The starting design was a 122-residue nanobody, modelled against a DUF4926 domain-containing protein from Oxalobacteraceae. It sat with all three CDR loops on a patch of the target's strands and neighbouring loops, with some help from its framework.

Target sequence: MKFEQYDVVRLKGLHMQVRDHADEFNLRLPVAGDVATIVEVYSKPPGYVLECSDRTGITQWLIAFGPDDVELELVE

Starting nanobody: QVQLQESGGGLVQAGGSLRLSCAASGTDFRILAMGWYRQAPGKEREFVATIYGSGSIRYADSVKGRFTISRDNAKNTVYLQMNSLKPEDTAVYYCAVLAVSISSFVESYPYWGQGTQVTVSS

The two are predicted to dock like this:
């Protein structure tokens, strides 16, 4: 399924070892069940940049995922 | 490649103010986030502030209320307004930028500036 910029998605699965960016731009690593917004979409090669924020609007993580790195579903 | 140009460091008396700037330039990259870190002699590099493309902002507790991060998206430039400076703020301040390639994406990558010295005298 293709997703578009600014779609809200849930991480169904995580199939990559995410590099630790907690000291620079990420407060924590992503986990399955996280809800994130697609902020960039790539087509060649396919991929998404996702941003997850907490309830107060503070970005928890912002990570680029390749096509096989993560399993996503649209949140309506 | 992303190239970073920092400016604004210098010597200032306690209670004074400085404004740091960091301009990011390059082709084939989109800037996702920009921020500032600092390292005092003999200490680990520590987080100061980050601003994300979404407008989300995060500060270290030690600088809240005194420092303000902002960015000019048209210029890909991040600023750090530092007010009420203390001798404890003396450090090399590093600009950091999280960027991703527009044309050949694999993963985002953090880029670092060369650092600018801030010295706060008592």
């Amino acid at each position: 399924m293709k997703f578009e910029q600014y779609d809200v998605v849930r991480l169904k699965g995580l199939h990559m070892q995410v590099r630790d960016h907690a000291d620079e731009f990420n407060l924590r690593l992503p986990v399955a069940g996280d809800v994130a917004t697609i902020v960039e979409v790539y087509s060649k090669p396919p991929g998404y940049v996702l941003e997850c924020s907490d309830r107060t609007g503070i970005t928890q993580w912002l990570i680029a995922f390749g096509p096989d790195d993560v399993e996503l579903e649209l949140v309506e | 490649q992303v190239q970073l140009q920092e400016s604004g460091g210098g010597l200032v008396q306690a209670g004074g103010s400085l404004r740091l700037s960091c301009a990011a330039s390059g082709t084939d990259f989109r800037i996702l986030a920009m921020g500032w870190y600092r390292q005092a002699p003999g200490k680990e590099r520590e987080f100061v502030a980050t601003i994300y493309g979404s407008g989300s902002i995060r500060y270290a507790d030690s600088v809240k209320g005194r420092f303000t991060i902002s960015r000019d998206n048209a210029k890909n430039t991040v600023y750090l307004q530092m007010n009420s400076l203390k001798p404890e703020d003396t450090a090399v301040y590093y600009c950091a930028v999280l960027a991703v390639s527009i044309s050949s994406f694999v993963e985002s990558y953090p880029y670092w500036g060369q650092g600018t010295q801030v010295t706060v005298s008592s």

Residues are numbered sequentially along each chain, not by an antibody scheme. The binder's A33, T50, Y52, A96 and L98 gathered around F25, on a target loop, while framework residues Y37 and W112 met the adjacent E24. On the target's strands, V49 and L62 lay under binder L32, and the acidic E40 and E51 paired with binder R30 and S54. From CDR3, F105 covered a patch around target Y42 and A64.

Every structure and outcome here was computed, so each statement about binding is a prediction rather than a measurement. Each step made one or more replacements in the best design so far, called the reference.

## Step 1: Y52F and R58F

In CDR2, Y52 had hydrogen-bonded to the backbone of target F25 and rested against F25, T59 and L62, while R58 lay against target L27 and I58. With both changed to phenylalanine, the predicted effect was neutral, and the reference stayed. The binder adopted a different pose, with both new rings near target P45, so the tie says little about whether they suit the original site.

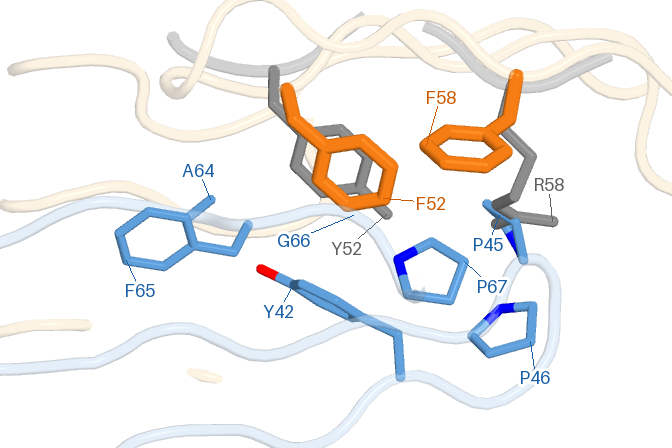
Y52F and R58F near target Y42, P45, F65 and P67, with the old binder laid onto the new pose, old side chains in gray, new ones in orange and target residues in blue. Throughout, dashed lines are the polar contacts of just the one model drawn; only those that persist from model to model count as bonds in the text.

## Step 2: L32R, S56R, Y109F and P110Y

L32 in CDR1 had covered target V49 and L62, and S56 in CDR2 had hydrogen-bonded to target G57 and T59. In CDR3, Y109 only grazed target R19, and P110 grazed E24 and F25. The predicted effect was strongly negative, and the variant could not be placed reliably. Putting a charge at position 32, against two hydrophobic side chains, is a plausible cause, though it was not tested alone.

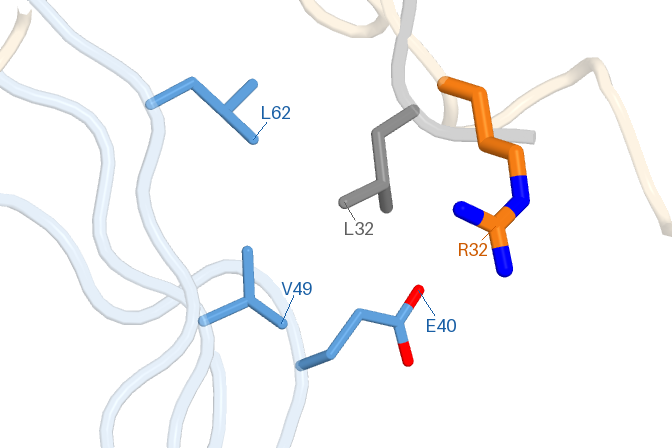
L32R, laid onto the earlier pose beside target E40, V49 and L62.

## Step 3: L32S, T50S, F105K and Y109N

Binder L32 had rested on target V49 and L62, T50 on target F25, and F105 on the patch around target Y42 and A64. Y109 was peripheral. Replacing all four had a negative predicted effect and left no dependable pose. The likely trouble was the removal of nonpolar surface from several parts of the interface at once.

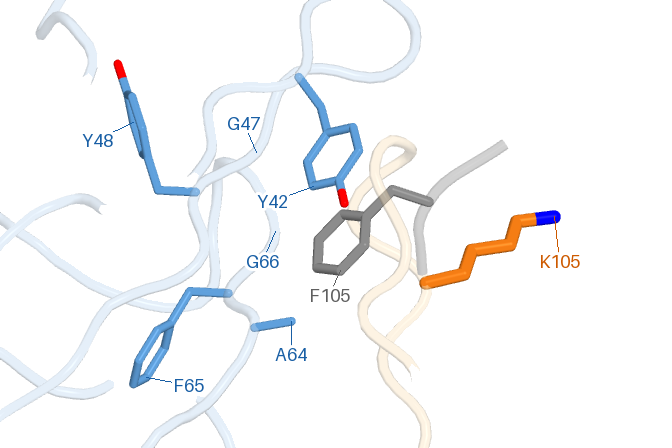
F105K, overlaid on the earlier pose near target Y42, G47, A64 and F65.

## Step 4: T50L and S54N

Both positions are in CDR2, where T50 had touched target F25 and S54 had hydrogen-bonded to target E51. The pair proved strongly negative in the prediction, with no trustworthy pose to inspect. Leucine may have crowded F25, or asparagine may have fitted poorly where serine met the carboxylate.

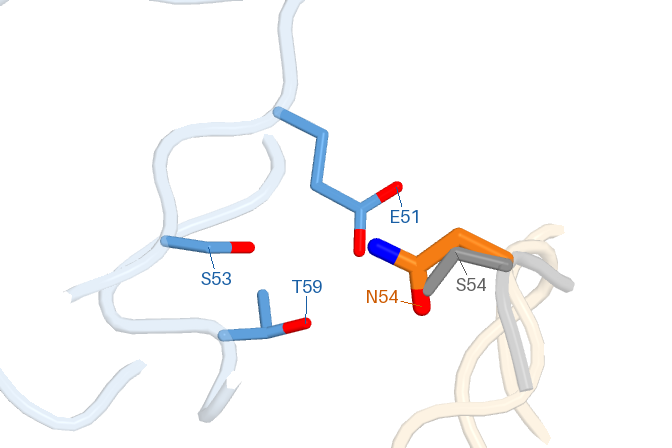
S54N, laid onto the earlier pose beside target E51, S53 and T59.

## Step 5: Y52D

Aspartate replaced the CDR2 tyrosine that lay against target F25, T59 and L62. The predicted effect was neutral. D52 made no lasting contact, and the binder again took a different pose. That alternative arrangement may have masked the cost of losing the ring.

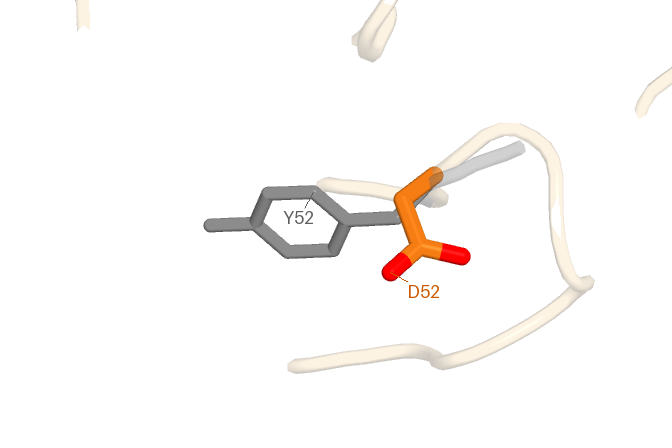
Y52D, with the old binder laid onto the new pose and no target residue close enough to draw.

## Step 6: S101Y and I102L

Neither of these CDR3 residues had kept steady contact with the target. Changing them left the prediction essentially unchanged. Y101 still found no partner, while L102 reached target Y42 and binder R30 lost its salt bridge to target E40. The gain and loss may have cancelled, or both may have mattered little.

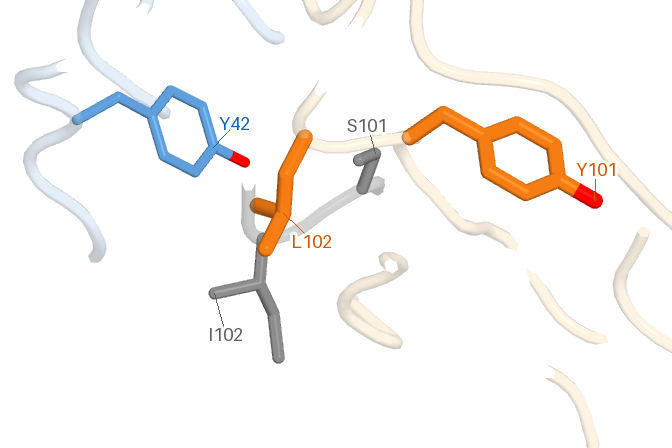
I102L and S101Y, shown with target Y42.

## Step 7: S56A

Alanine removed the hydroxyl from S56, which had hydrogen-bonded to target T59 and the backbone of G57. This too had a neutral predicted effect, leaving the starting design as the reference. A56 only brushed target E51 and T59, and binder R30 picked up contact with target Y42. The serine's bonds were apparently worth little, as is common where water can take their place.

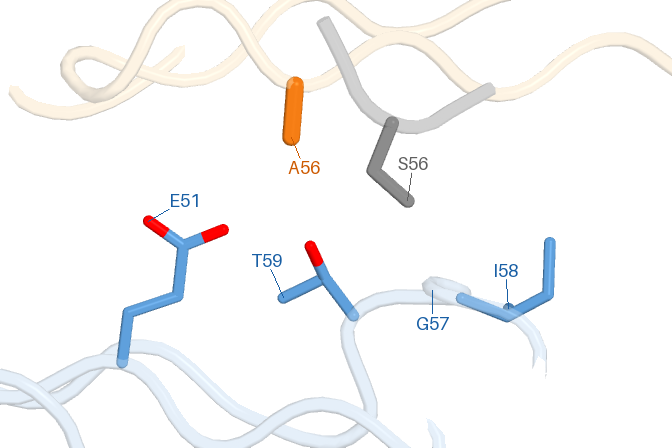
S56A beside target E51, G57, I58 and T59.

## Step 8: G53I

G53 in CDR2 had no side chain and no steady target contact. Isoleucine there had a strongly positive predicted effect, and the variant became the reference.

I53 settled against target E40 and L62. Nearby, binder S54 gained contact with target V39, and binder S56 traded its hydrogen bonds to target G57 and T59 for one to E51. As the only replacement, G53I earns the credit. Its branched hydrophobic side chain probably filled unused space over the target's strands, and it may also have stiffened the loop.

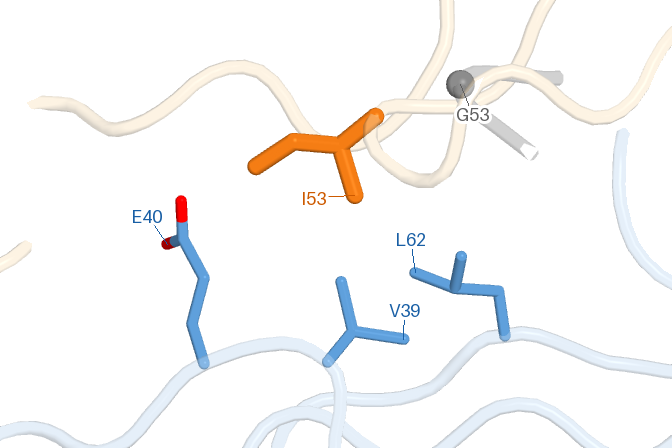
G53I with target V39, E40 and L62.

## Step 9: R30H, G35I, R58M and Y109N

In the new reference, binder R30 formed a salt bridge with target E40 and leaned on Y42, while binder R58 met target L27 and I58. G35 and Y109 lightly touched target F25 and R19, respectively. The predicted effect of replacing them was strongly negative.

The binder moved to another pose, with H30 at target D23 and F25, I35 at P45, and M58 at P46 and P67. Bulk at position 35 may have disturbed the space that held target F25, but the other replacements could share the blame.

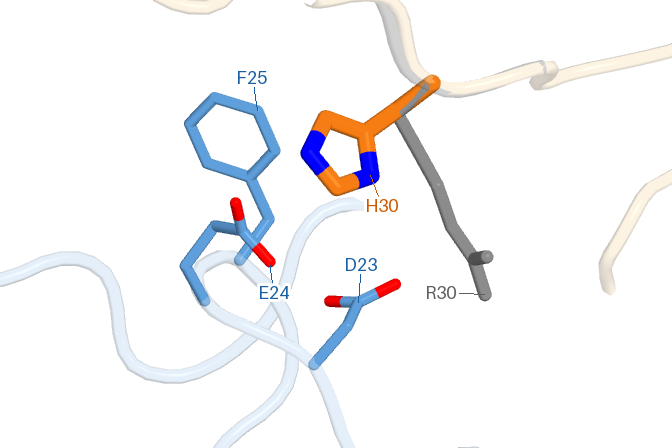
R30H near target D23, E24 and F25, with the old binder laid onto the new pose.

## Step 10: L98N and F105Y

In CDR3, L98 had touched target F25, and F105 had spread across target Y42, P45, G47, A64, F65 and G66. Together the replacements had a positive predicted effect, and both were carried forward.

N98 stayed against target F25. Y105 kept the ring's contacts, reached target P46 and hydrogen-bonded to the backbone of P45. Elsewhere, binder R30 lost its salt bridge, Y52 its packing against target F25, and S108 its backbone bond to target R19. Adding a hydroxyl to an already well-seated ring is an appealing explanation for the net gain, although N98 may have contributed.

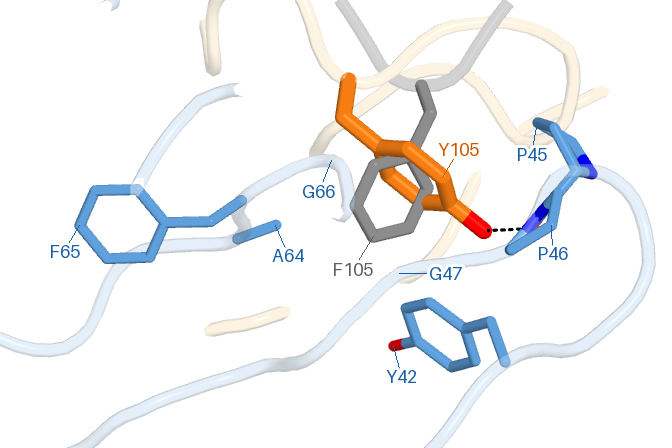
F105Y among target Y42, P45, P46, G47 and A64.

## Step 11: Y52L, S54T, S56T and E107R

Binder Y52 had bonded to the backbone of target F25, both serines to target E51, and binder E107 had formed a salt bridge with target R19. Here the predicted effect was large and negative.

The pose shifted, and none of those polar interactions survived, although L52 still lay on target T59 and L62, and T54 on V39. Binder I53 also left target L62, and Y105 left Y42. New CDR3 contacts apparently could not offset these losses, and R107 may have been repelled by target R19.

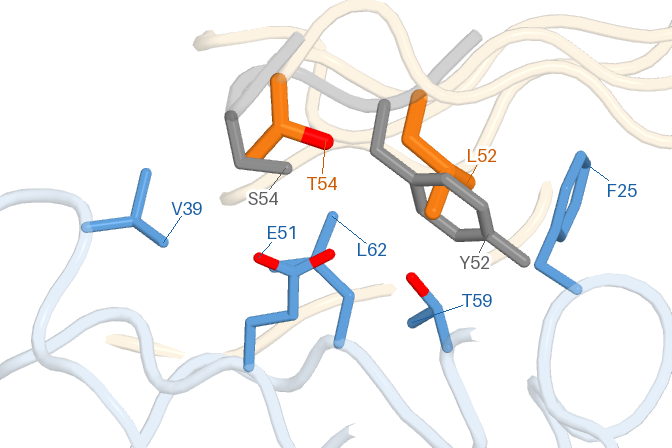
Y52L and S54T with target F25, V39, E51, T59 and L62.

## Step 12: S103Y

S103 in CDR3 had only skimmed target P45. Tyrosine made no appreciable difference to the prediction and was not kept. The ring found no steady contact, which suggests that this position had room for bulk but nothing to offer it.

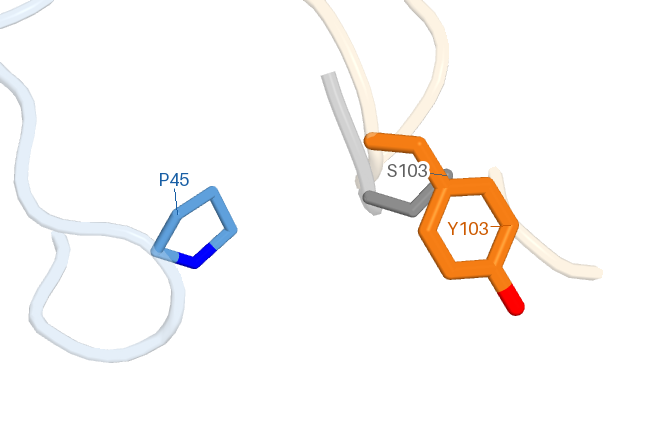
S103Y, shown with target P45.

## Step 13: S54G

Binder S54 had touched target V39 and hydrogen-bonded to E51. Removing its side chain had a negative predicted effect. G54 scarcely reached V39, and the bond was gone. This serine seems to have been doing useful work, though glycine's extra flexibility could also have loosened CDR2.

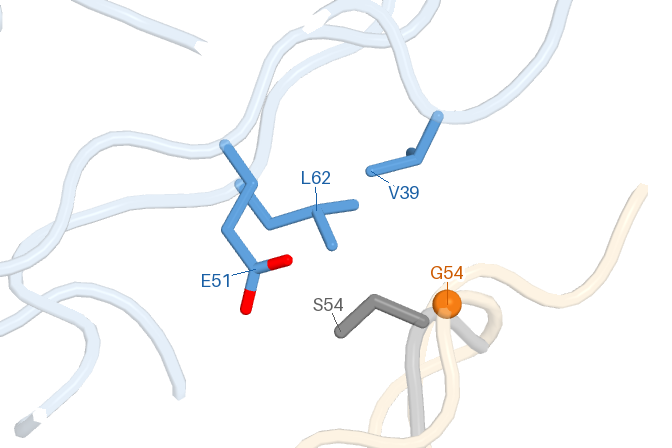
S54G beside target V39, E51 and L62.

## Step 14: L32S, G35E, Y52W and Y105L

Binder L32 had covered target V49 and L62, G35 and Y52 had bordered target F25, and Y105 had filled the patch around target P45. The combination was strongly negative in its predicted effect, and no reliable pose emerged. It reduced two substantial contact residues while adding charge and bulk near target F25, any of which might have hurt.

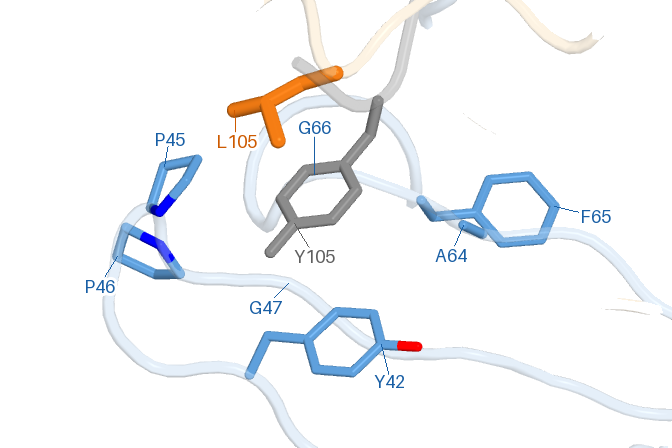
Y105L, overlaid on the earlier pose near target Y42, P45, A64 and F65.

## Step 15: R30V

By now R30 in CDR1 rested on target Y42 without its former salt bridge. The predicted effect of valine was neutral, so arginine stayed. V30 touched Y42 as well, while binder Y105 lost contact with target P46. A positive charge at position 30 appeared dispensable in this design.

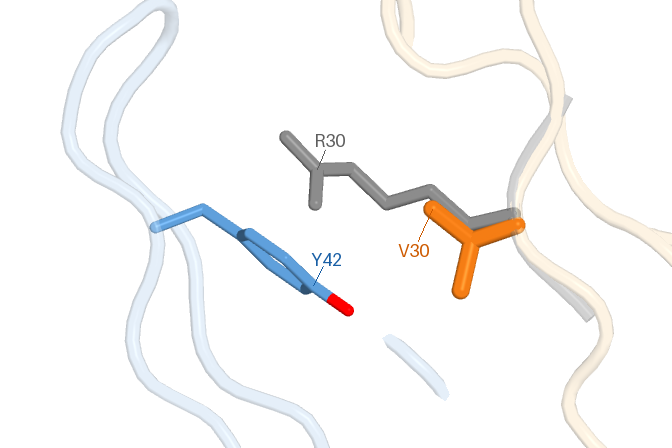
R30V next to target Y42.

## Step 16: A96G

A96, at the base of CDR3, had set its methyl group against target F25. Trimming it to glycine left the prediction about level, and the reference held. G96 hardly touched F25, but the binder's W112 gained contact with that ring, perhaps making up the difference.

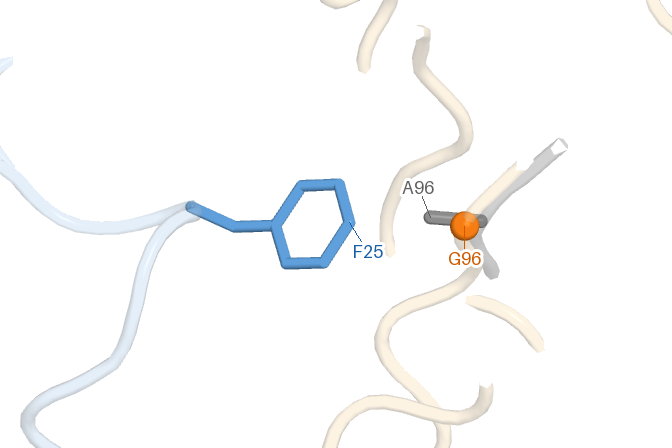
A96G next to target F25.

## Step 17: A33Y

A33 in CDR1 was another small neighbour of target F25. Enlarging it to tyrosine gave a negative predicted effect. Y33 touched target F25 and hydrogen-bonded to N26, and the binder's Y37 and F47 also reached F25. However, binder N98 lost that ring, R58 lost target I58, and Y105 lost its bond to target P45. The large side chain probably made its local contacts at the expense of the wider fit.

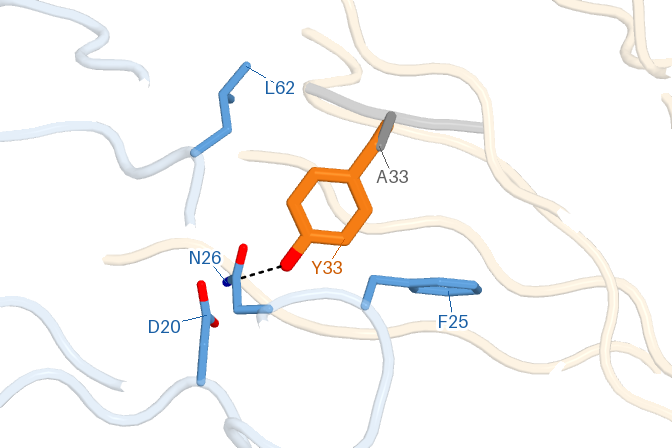
A33Y with target D20, F25, N26 and L62.

## Step 18: G35D

G35 in CDR1 had made only glancing contact with target F25. With aspartate, the predicted effect was negative. D35 pressed against F25, while binder T50 lost that contact, R58 lost target I58, and Y105 again lost its bond to target P45. A carboxylate is a poor partner for a nonpolar ring, but isoleucine and glutamate here had also appeared in losing combinations, so lack of room may be the common problem.

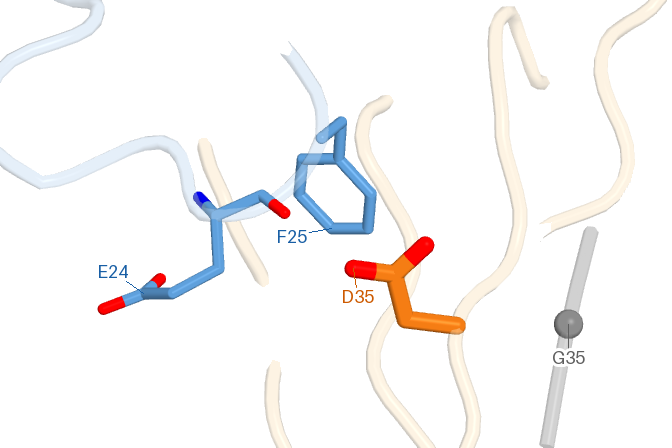
G35D beside target E24 and F25.

## Step 19: S56R, S103Y, S108Q and P110I

Binder S56 had hydrogen-bonded to target E51. In CDR3, S103, S108 and P110 had only brushed target P45, H21 and F25, respectively. The predicted effect was positive, and all four replacements entered the reference.

R56 formed a salt bridge with target E51 and hydrogen bonds to target S53 and the backbone of G57. Q108 lay against target H21 and bonded to the backbone of A64, I110 met target D23 and F25, and binder V106 gained target M16. Y103 had no steady contact and had been neutral alone, so it was probably a passenger. The other three plausibly helped by reaching farther, though their shares cannot be separated. S56R had also been in the losing set of step 2, a reminder that a group's outcome does not judge each member.

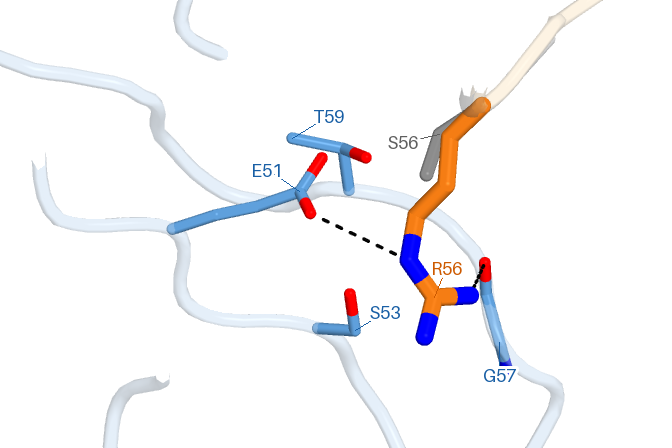
S56R with target E51, S53, G57 and T59.

## The resulting design

The best design overall came from step 19: QVQLQESGGGLVQAGGSLRLSCAASGTDFRILAMGWYRQAPGKEREFVATIYISGRIRYADSVKGRFTISRDNAKNTVYLQMNSLKPEDTAVYYCAVNAVSIYSYVEQYIYWGQGTQVTVSS

It carried G53I, S56R, L98N, S103Y, F105Y, S108Q and P110I. Relative to the start, their combined predicted effect was strongly positive, and the interface was modelled with confidence.

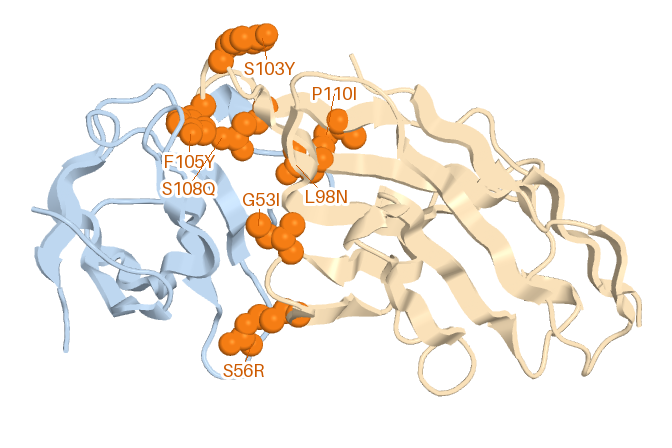
The whole final complex, with the target in pale blue, the binder in pale orange and side chains that differ from the start as orange spheres.

## What this target wants

The predictions favor hydrophobic cover over target V39, V49 and L62, supplied by binder L32 and I53, with isoleucine at 53 the best-supported single gain. Beside that patch, they favor polar partners for target E51: serine at binder position 54 and, on less direct evidence, arginine at 56. In CDR3, the preferred designs had a tyrosine at 105 that covered the target's Y42 and A64 patch and bonded to the P45 backbone. The best also had a long polar side chain at 108 and a hydrophobic one at 110, though all of these arrived in combinations.

Target F25 was best accommodated by keeping binder A33 and G35 small, with T50, Y52 and N98 around it and framework Y37 and W112 on the neighbouring target E24. Binder positions 30, 96 and 103 tolerated the single replacements tried. The predictions argue against bulk at 33 or 35 and against removing the serine at 54, and more tentatively against polar residues at 32 or losing the ring at 105. New contacts were no guarantee of a predicted gain, particularly when they disturbed the fit elsewhere.